# Nanobody replacements against a bacterial phage tail protein

Target, a phage tail protein from bacteria: MAAPDIVKGAYLDVLLGDGADPEVFTAICGLTARNLTEQVNTNDVFVPDCDDPELVPVRRLVPTGQQWDISGEGLLNLANRATVRAAKGVTKNYRFVIGRPAGSIVGAGYYEGPAMLTNLQIGGTAGNGEFATTNLTIASDGAWTWTDAA

Starting nanobody, numbered sequentially along the chain: QVQLVETGGGLVQTGGSLRLSCKASGRTDKLSVMGWFRQAPGKERDFVAKIRWRDGSTTYADSVKGRFTISRDNASNMVYLLMNNLKPEDTAVYYCAASILDIRYPILERFYFYWGQGTQVTVSS

Structure prediction before any mutation:
């Protein structure tokens, strides 16, 4: 009897590469929510039947592109702010890590590819004891691949 | 699959020295970092030391700086932890750990994908 093999969101990490050879990655600390979206864009095609013009065409999908997007939100981390700001509008390598608690590597690994930080928001509310926040959007600028730890 | 096997644990008196060894086998071509964690009874597993495979750079926990030395042998896929001037508070199960993430400061256990079964180190008065 097998329990579901699930992982806590704390084991998702966003890493930014420094462009060196060999490349070294730094975690973007302070994010409390980290999301990766993989998407295939499509067009609809409806082709009428030449032999039966009353036949209603059915949808066929044509893939037109792939993209990967990361969104993150969390608390403002001043220690990495300059590095994140320098990456805005510049294509860099990013990784989205799916980690595991110690003792298992099934399903662990990372996505990696070129991407651009396209949106960086900093917010806060004065006088109510809340910490400053940050939100970021990273959009793929090339193909991403998965590396399996298993 | 990567397998890590620790050896060298044992009983030692306060002020003594011990050397732990960790052998990595299997798909080791993508390993980037190896290191050591330890878990004292009733406590969480804590970072001890790491070595970055490609350039040999090291990082140590503050509690062991100056007493412990991590080193490697690339030809044999071995990592060593030389522990000098041992204290009773160093008593713990020591775990070898490894990662395929090439992270500059991989001191948190969630960055390590592969773990050994641990070796007991006991420091007596």
């Amino acid at each position: 009897m097998a329990a579901p093999d699930i992982v806590k969101g704390a084991y998702l990490d966003v890493l930014l590469g420094d462009g060196a050879d060999p490349e070294v990655f730094t975690a973007i600390c302070g994010l409390t929510a980290r999301n990766l979206t993989e998407q295939v864009n499509t067009n609809d095609v409806f082709v009428p039947d030449c032999d039966d013009p009353e036949l209603v065409p059915v949808r066929r999908l044509v893939p037109t592109g792939q993209q990967w997007d990361i969104s993150g939100e969390g608390l403002l981390n001043l220690a990495n702010r300059a590095t994140v700001r320098a990456a805005k509008g510049v294509t860099k390598n990013y990784r989205f890590v799916i980690g595991r608690p110690a003792g298992s590597i099934v399903g662990a690994g990372y996505y990696e590819g070129p991407a651009m930080l396209t949106n960086l928001q900093i917010g806060g509310t004065a006088g109510n004891g809340e910490f400053a926040t940050t939100n970021l959007t990273i959009a793929s600028d090339g193909a991403w691949t998965w590396t399996d730890a298993a | 699959q990567v397998q890590l096997v620790e050896t060298g644990g044992g009983l030692v008196q306060t002020g003594g020295s011990l050397r732990l060894s960790c052998k990595a086998s299997g798909r080791t071509d993508k390993l980037s970092v190896m290191g050591w964690f330890r878990q004292a009874p009733g406590k969480e597993r804590d970072f001890v030391a790491k070595i970055r495979w490609r350039d040999g750079s090291t990082t140590y926990a503050d509690s062991v700086k100056g007493r412990f030395t991590i080193s490697r042998d690339n030809a044999s896929n071995m990592v060593y932890l030389l522990m000098n001037n041992l204290k009773p508070e160093d008593t713990a199960v020591y775990y070898c750990a490894a990662s395929i993430l090439d992270i500059r400061y991989p001191i948190l256990e969630r960055f390590y994908f592969y773990w050994g079964q641990g070796t007991q180190v006991t420091v007596s008065s």

Every structure and outcome here is computed rather than measured, so each verdict on binding is a prediction from a modelled interface.

## R104V

What happens when valine replaces the binder's Arg104 in CDR3?

Prediction: The mutant comes out behind the starting design, which remains the baseline. Arg104 forms a salt bridge with target Asp18, rests against Val24 and shares a backbone hydrogen bond with Phe25. Valine lacks its reach and charge, and the mutant cannot be placed reliably.

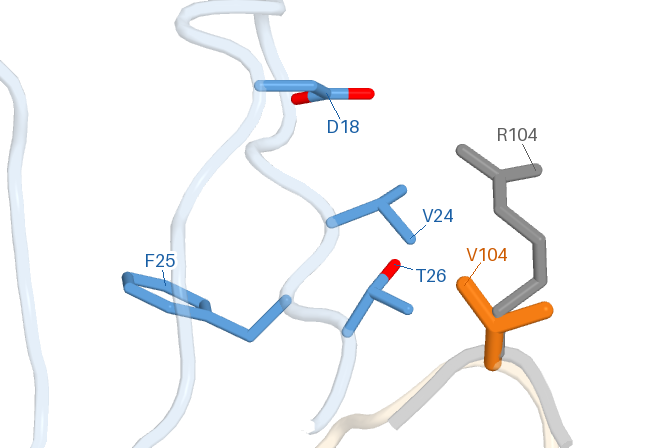
R104V near target Asp18, Val24 and Phe25, with the old side chain gray, the new one orange and target residues blue. Here and below, any dashes link polar atoms that lie close in one sampled model; the text counts only contacts that most of the models share.

## R52K/F113Y

How does lysine at CDR2 position 52 fare alongside tyrosine at CDR3 position 113?

Prediction: The pair finishes behind the baseline. Arg52 only grazes target Glu23 and Val24, while Phe113 lies against Val97, Gly109 and Ala149. A hydroxyl might suit that nonpolar patch poorly, but the mutant's pose is uncertain and neither replacement is tested alone.

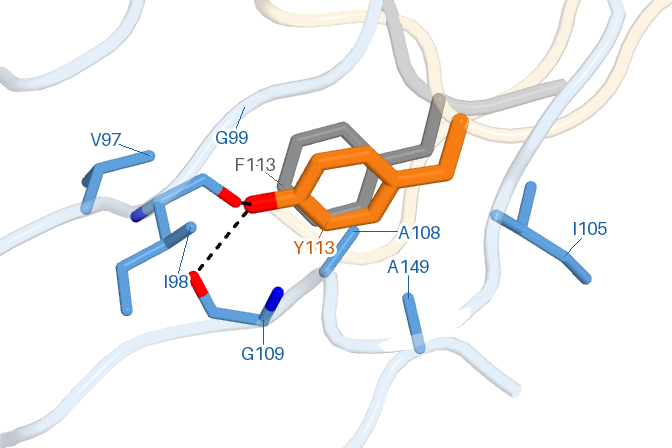
F113Y near target Val97, Gly109 and Ala149.

## L101V

What if Leu101 in CDR3 is shortened to valine?

Prediction: This mutant comes out far behind, with no dependable pose. Leu101 packs against target Val97 and Tyr110. Valine is also hydrophobic, but it is shorter and branches next to the backbone, so shape may matter here.

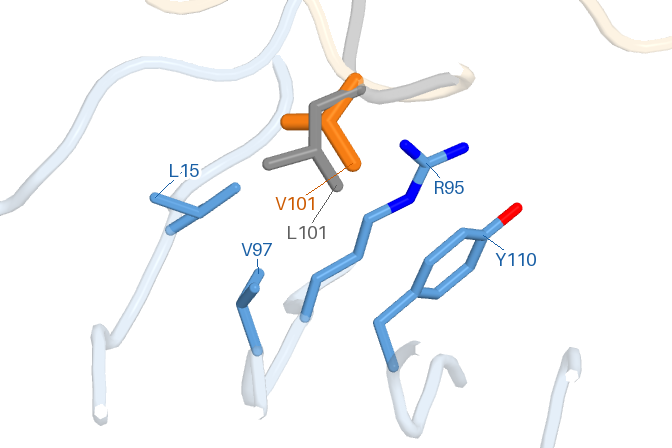
L101V near target Val97 and Tyr110.

## R110A

What follows from trimming the binder's Arg110 in CDR3 to alanine?

Prediction: The mutant falls far behind. Arg110 lies against target Tyr11 and Asp13, forming a salt bridge with the latter. Alanine offers neither the length nor the charge, which may explain why no convincing complex emerges.

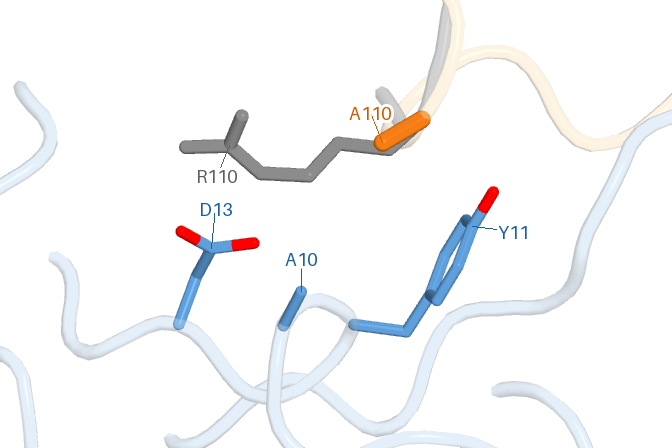
R110A, laid onto the baseline pose, near target Tyr11 and Asp13.

## R27H

How does histidine compare with Arg27 in CDR1?

Prediction: It comes out behind. Arg27 hydrogen-bonds to the backbone of Ala150, the last residue of the target sequence. The shorter histidine may not reach that far, though the mutant's placement is too uncertain to tell.

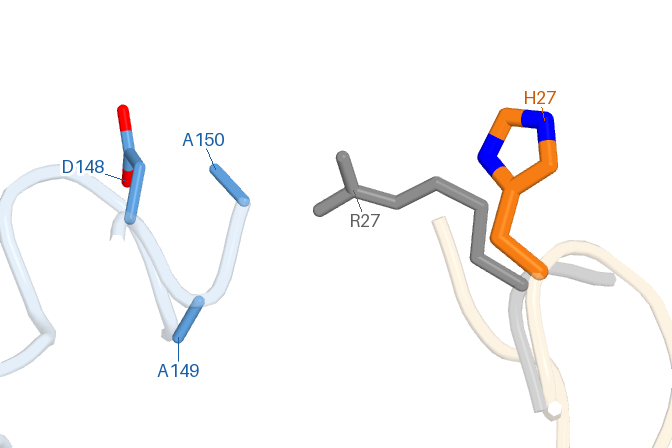
R27H near target Ala149 and Ala150.

## R104P

What does proline do in place of Arg104 in CDR3?

Prediction: The mutant lands far behind, without a trustworthy pose. Like valine, proline cannot form the salt bridge with target Asp18. It also restricts the backbone and lacks an amide hydrogen, which could disrupt the pairing with target Phe25.

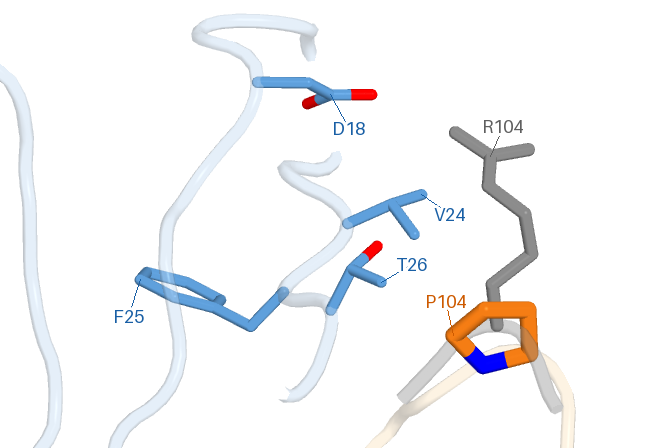
R104P near target Asp18, Val24 and Phe25.

## I103F

What if Ile103 in CDR3 becomes phenylalanine?

Prediction: The result is far behind the baseline. Ile103 sits against target Leu15, a match of two aliphatic side chains. A rigid ring may be too bulky there, but the model settles on no arrangement that could confirm this.

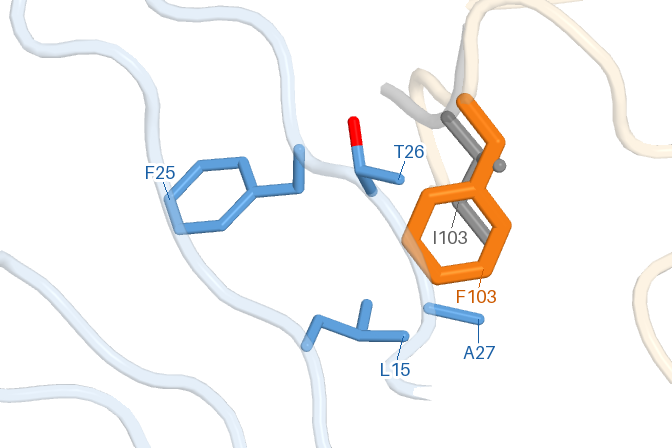
I103F, laid onto the baseline pose, near target Leu15 and Phe25.

## R52N

What happens when asparagine replaces Arg52 in CDR2?

Prediction: The mutant comes out ahead and becomes the baseline. Arg52 only brushes target Glu23 and Val24, and Asn52 makes no consistent target contact. Elsewhere, binder Asp102 gains a salt bridge with target Arg95. The benefit therefore seems indirect, perhaps because a smaller, neutral side chain lets CDR3 settle differently.

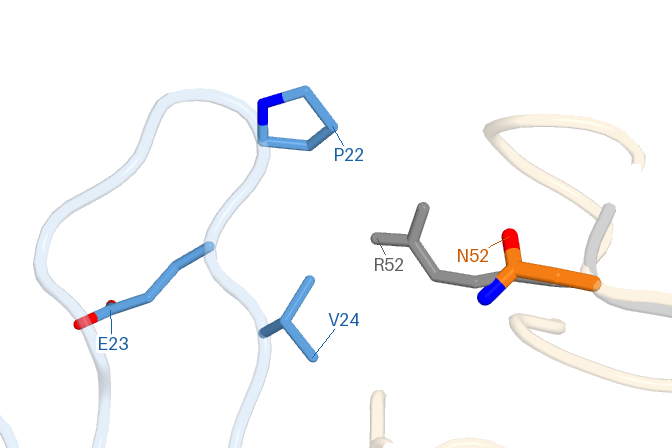
R52N near target Glu23 and Val24.

## R104N/F111V

How do asparagine at 104 and valine at 111, both in CDR3, fare together?

Prediction: They come out far behind, with no reliable pose. In this baseline, Arg104 adds a hydrogen bond with target Thr26 to its earlier contacts, and Phe111 touches target Ala27. Both replacements shorten a contacting side chain, and either could be responsible.

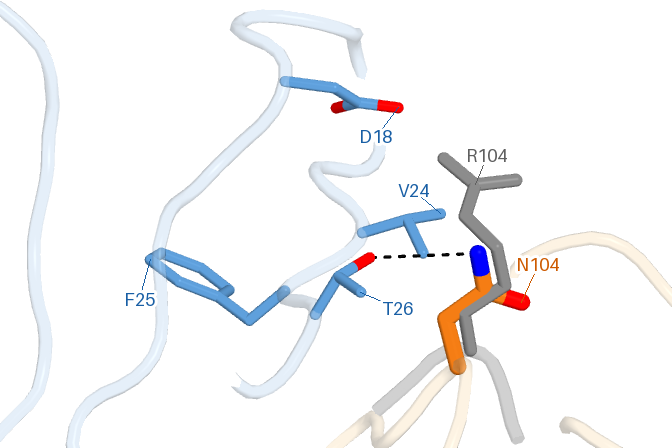
R104N near target Asp18, Phe25 and Thr26.

## L101T/R110P

What about threonine at 101 with proline at 110, both in CDR3?

Prediction: This mutant drops far behind and cannot be positioned with confidence. Leu101 packs against target Val97 and Tyr110, and its backbone hydrogen-bonds to Arg95. Threonine branches as valine does, while proline removes the charge that binder Arg110 presents to target Asp13. Their effects cannot be separated.

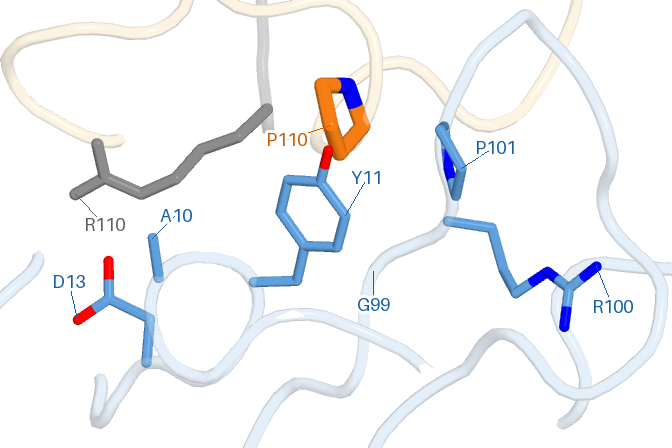
R110P near target Tyr11 and Asp13.

## L101F/P106Y

What if CDR3 takes two aromatic residues, phenylalanine at 101 and tyrosine at 106?

Prediction: The pair ends far behind, and its pose is unresolved. Phenylalanine could crowd the space Leu101 occupies beside target Val97 and Tyr110. Pro106 has no regular target contact, but losing its rigidity could reshape the loop.

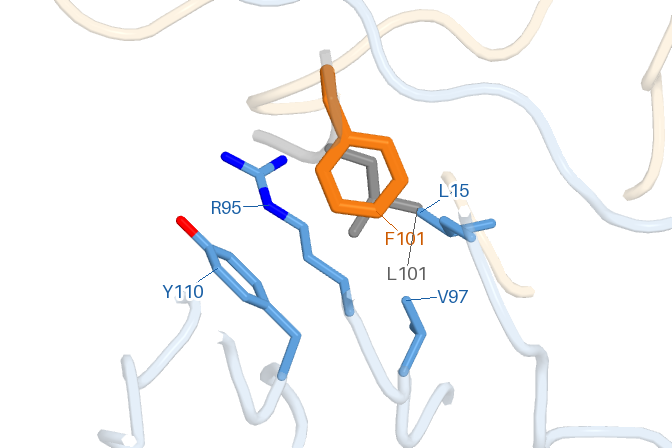
L101F near target Arg95, Val97 and Tyr110.

## L101Q/F113W

How does CDR3 respond to glutamine at 101 and tryptophan at 113?

Prediction: The mutant comes out ahead, and both replacements join the baseline. Trp113 keeps phenylalanine's contacts with target Val97, Gly109 and Ala149 and adds Gly99, Ile105, Ala108 and Tyr110. Gln101 rests on target Leu15, leaving leucine's former partners.

The pose also shifts. In the binder's CDR1, Lys30 gains a salt bridge with target Glu112 and a backbone hydrogen bond to Arg95, while Ser32 meets Val24. Binder Asp102 and Arg104 lose their salt bridges, and Ile100 leaves target Ala149. Tryptophan's wider coverage of a nonpolar patch plausibly helps, but neither replacement can take sole credit.

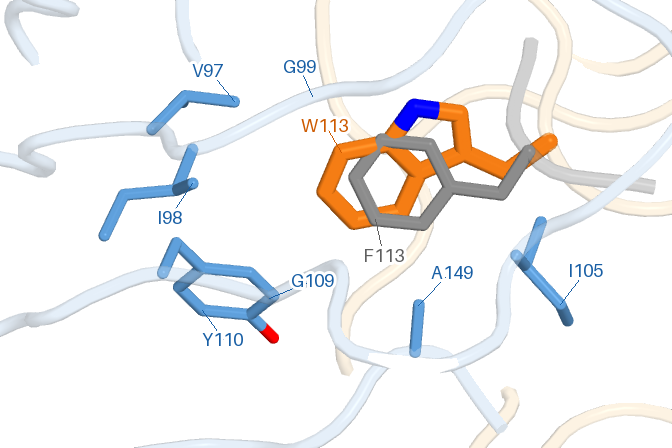
F113W near target Val97, Ile105, Tyr110 and Ala149.

## R110M

What happens with methionine in place of the binder's Arg110 in CDR3?

Prediction: It comes out far behind. Met110 preserves the packing against target Tyr11 but loses the salt bridge with Asp13. Together with the alanine result, this suggests that length is not enough and the positive charge matters.

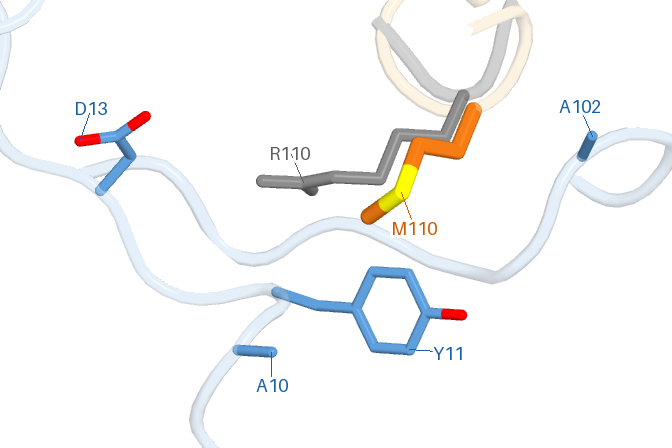
R110M near target Tyr11 and Asp13.

## R54S/Y114G

What follows from serine at CDR2 position 54 and glycine at CDR3 position 114?

Prediction: The mutant trails far behind, with no credible placement. Arg54 now forms a salt bridge with target Asp18 and touches Ala20, Pro22 and Val24. Tyr114 lies against target Ile105 and Ala149 and hydrogen-bonds to the latter's backbone. Stripping two well-connected side chains probably costs contact, in unknown shares.

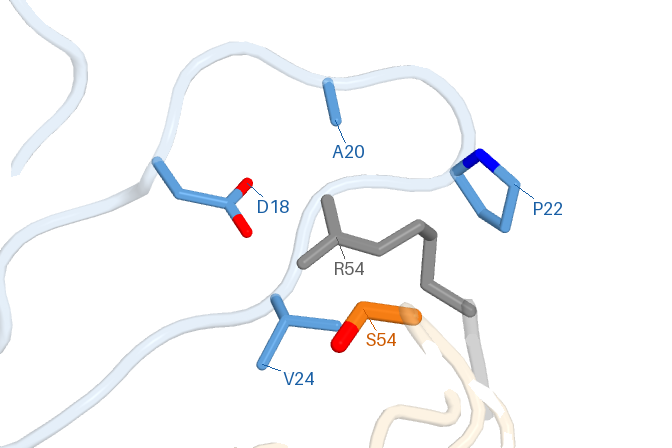
R54S, laid onto the baseline pose, near target Asp18, Ala20, Pro22 and Val24.

## Q101V

How does valine compare with Gln101 in CDR3?

Prediction: Valine comes out far behind. It keeps the contact with target Leu15 and adds Thr26. Binder Arg110 also gains a hydrogen bond to the backbone of target Ala10, and binder Phe111 meets Asp13. These contacts do not explain the decline, though valine has now fared poorly here in two baselines.

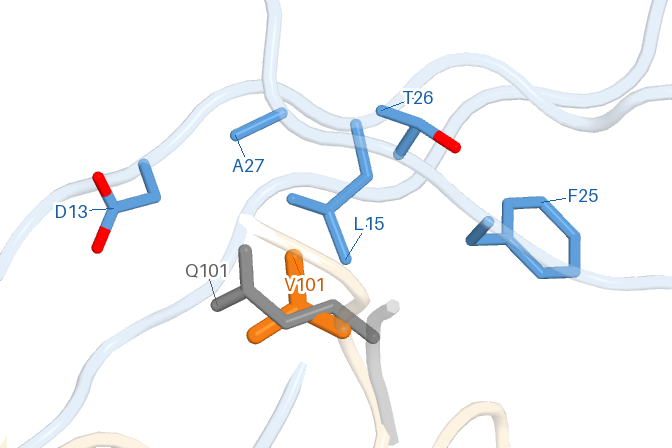
Q101V near target Leu15 and Thr26.

## W53R

What if Trp53 in CDR2 becomes arginine?

Prediction: This mutant moves ahead and is the new baseline. Tryptophan scarcely reaches target Pro22, whereas Arg53 packs against it. A flexible chain may fit this loop better, and a positive charge could suit its acidic surroundings, although no new salt bridge appears.

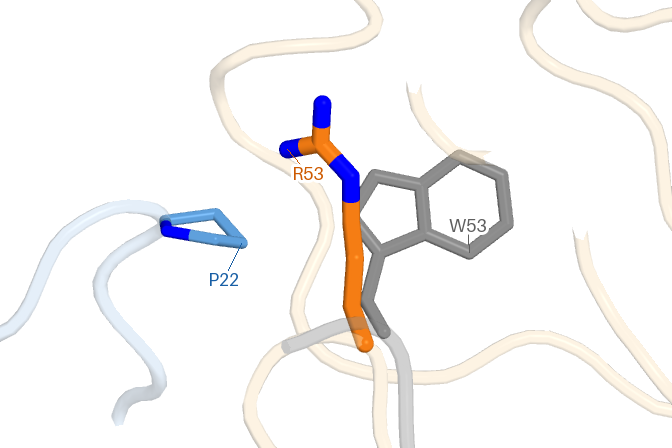
W53R near target Pro22.

## R53K/I100F

How does lysine at CDR2 position 53 fare with phenylalanine at CDR3 position 100?

Prediction: The pair comes out behind. Lys53 keeps the charge but loses hold of target Pro22. Phe100 touches target Thr147, giving up isoleucine's packing on Tyr110 and backbone hydrogen bond to Arg95.

The pose shifts, and the binder's Lys30 and Gln1 lose backbone hydrogen bonds to target Arg95 and Ala149, respectively. The gains, which include a restored salt bridge from binder Arg104 to target Asp18, apparently do not compensate.

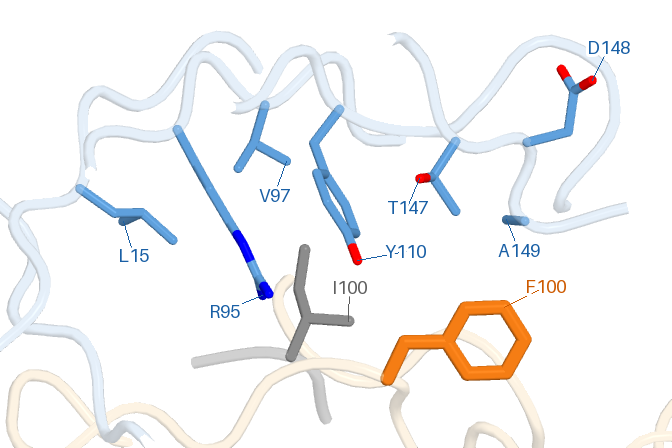
I100F near target Arg95, Tyr110 and Thr147.

## R53P/D102S

What about proline at CDR2 position 53 with serine at CDR3 position 102?

Prediction: This mutant finishes behind the baseline. Pro53 has no lasting target contact, although neighbouring Arg54 picks up target Pro22. Ser102 keeps aspartate's backbone pairing with target Phe25 and adds Thr26, while binder Gln1 loses its hydrogen bond to Ala149. As with lysine, losing Arg53's packing may contribute, but the second replacement clouds the comparison.

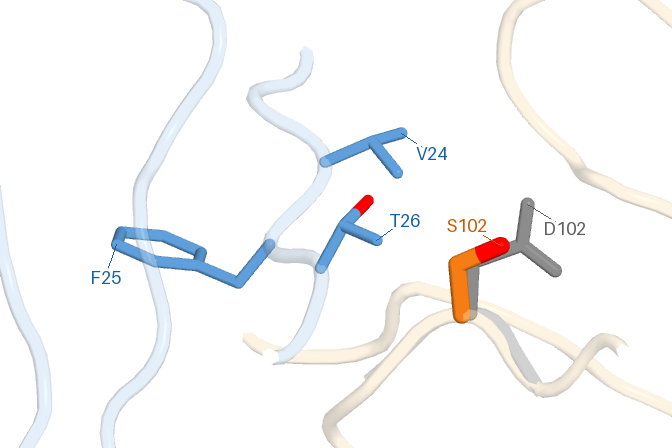
D102S near target Phe25 and Thr26.

## The resulting design

The best design carries R52N/W53R/L101Q/F113W. It comes out far ahead of the start in the prediction, and its modelled interface is moderately confident.

Final sequence: QVQLVETGGGLVQTGGSLRLSCKASGRTDKLSVMGWFRQAPGKERDFVAKINRRDGSTTYADSVKGRFTISRDNASNMVYLLMNNLKPEDTAVYYCAASIQDIRYPILERFYWYWGQGTQVTVSS

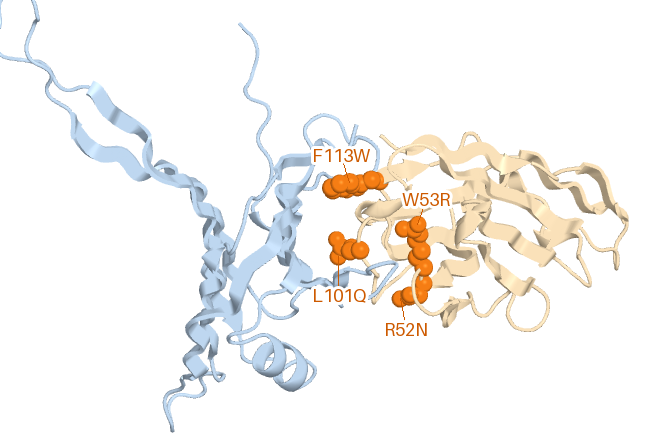
The final complex, with the target pale blue, the binder pale orange and the side chains that differ from the start as orange spheres.

## What this target wants from a binder

The predictions favor broad aromatic coverage of the target's nonpolar patch around Val97, Ile105 and Ala149, supplied by binder Trp113 and Tyr114. Beside them, binder Ile100 meets target Tyr110, and Gln101, which arrives together with Trp113, rests on Leu15. Backbone hydrogen bonds link binder Asp102 and Ser32 to target Phe25, Ile100 and Lys30 to Arg95, and Gln1 and Tyr114 to Ala149.

They also favor long, positive side chains at particular sites: binder Arg54 at target Asp18, Lys30 at Glu112, and Arg53 against Pro22. Binder Arg110 is worth keeping beside target Tyr11, since every mutant that replaces it falls far behind, although the final model does not show its salt bridge with Asp13. At position 52, the smaller, neutral asparagine is preferred to arginine.

The predictions discourage valine at 101, phenylalanine at 103, histidine at 27, and replacing Arg104, especially with proline, even though Arg104 is not among the final contacts. Shrinking Arg54 and Tyr114 together is also disfavored.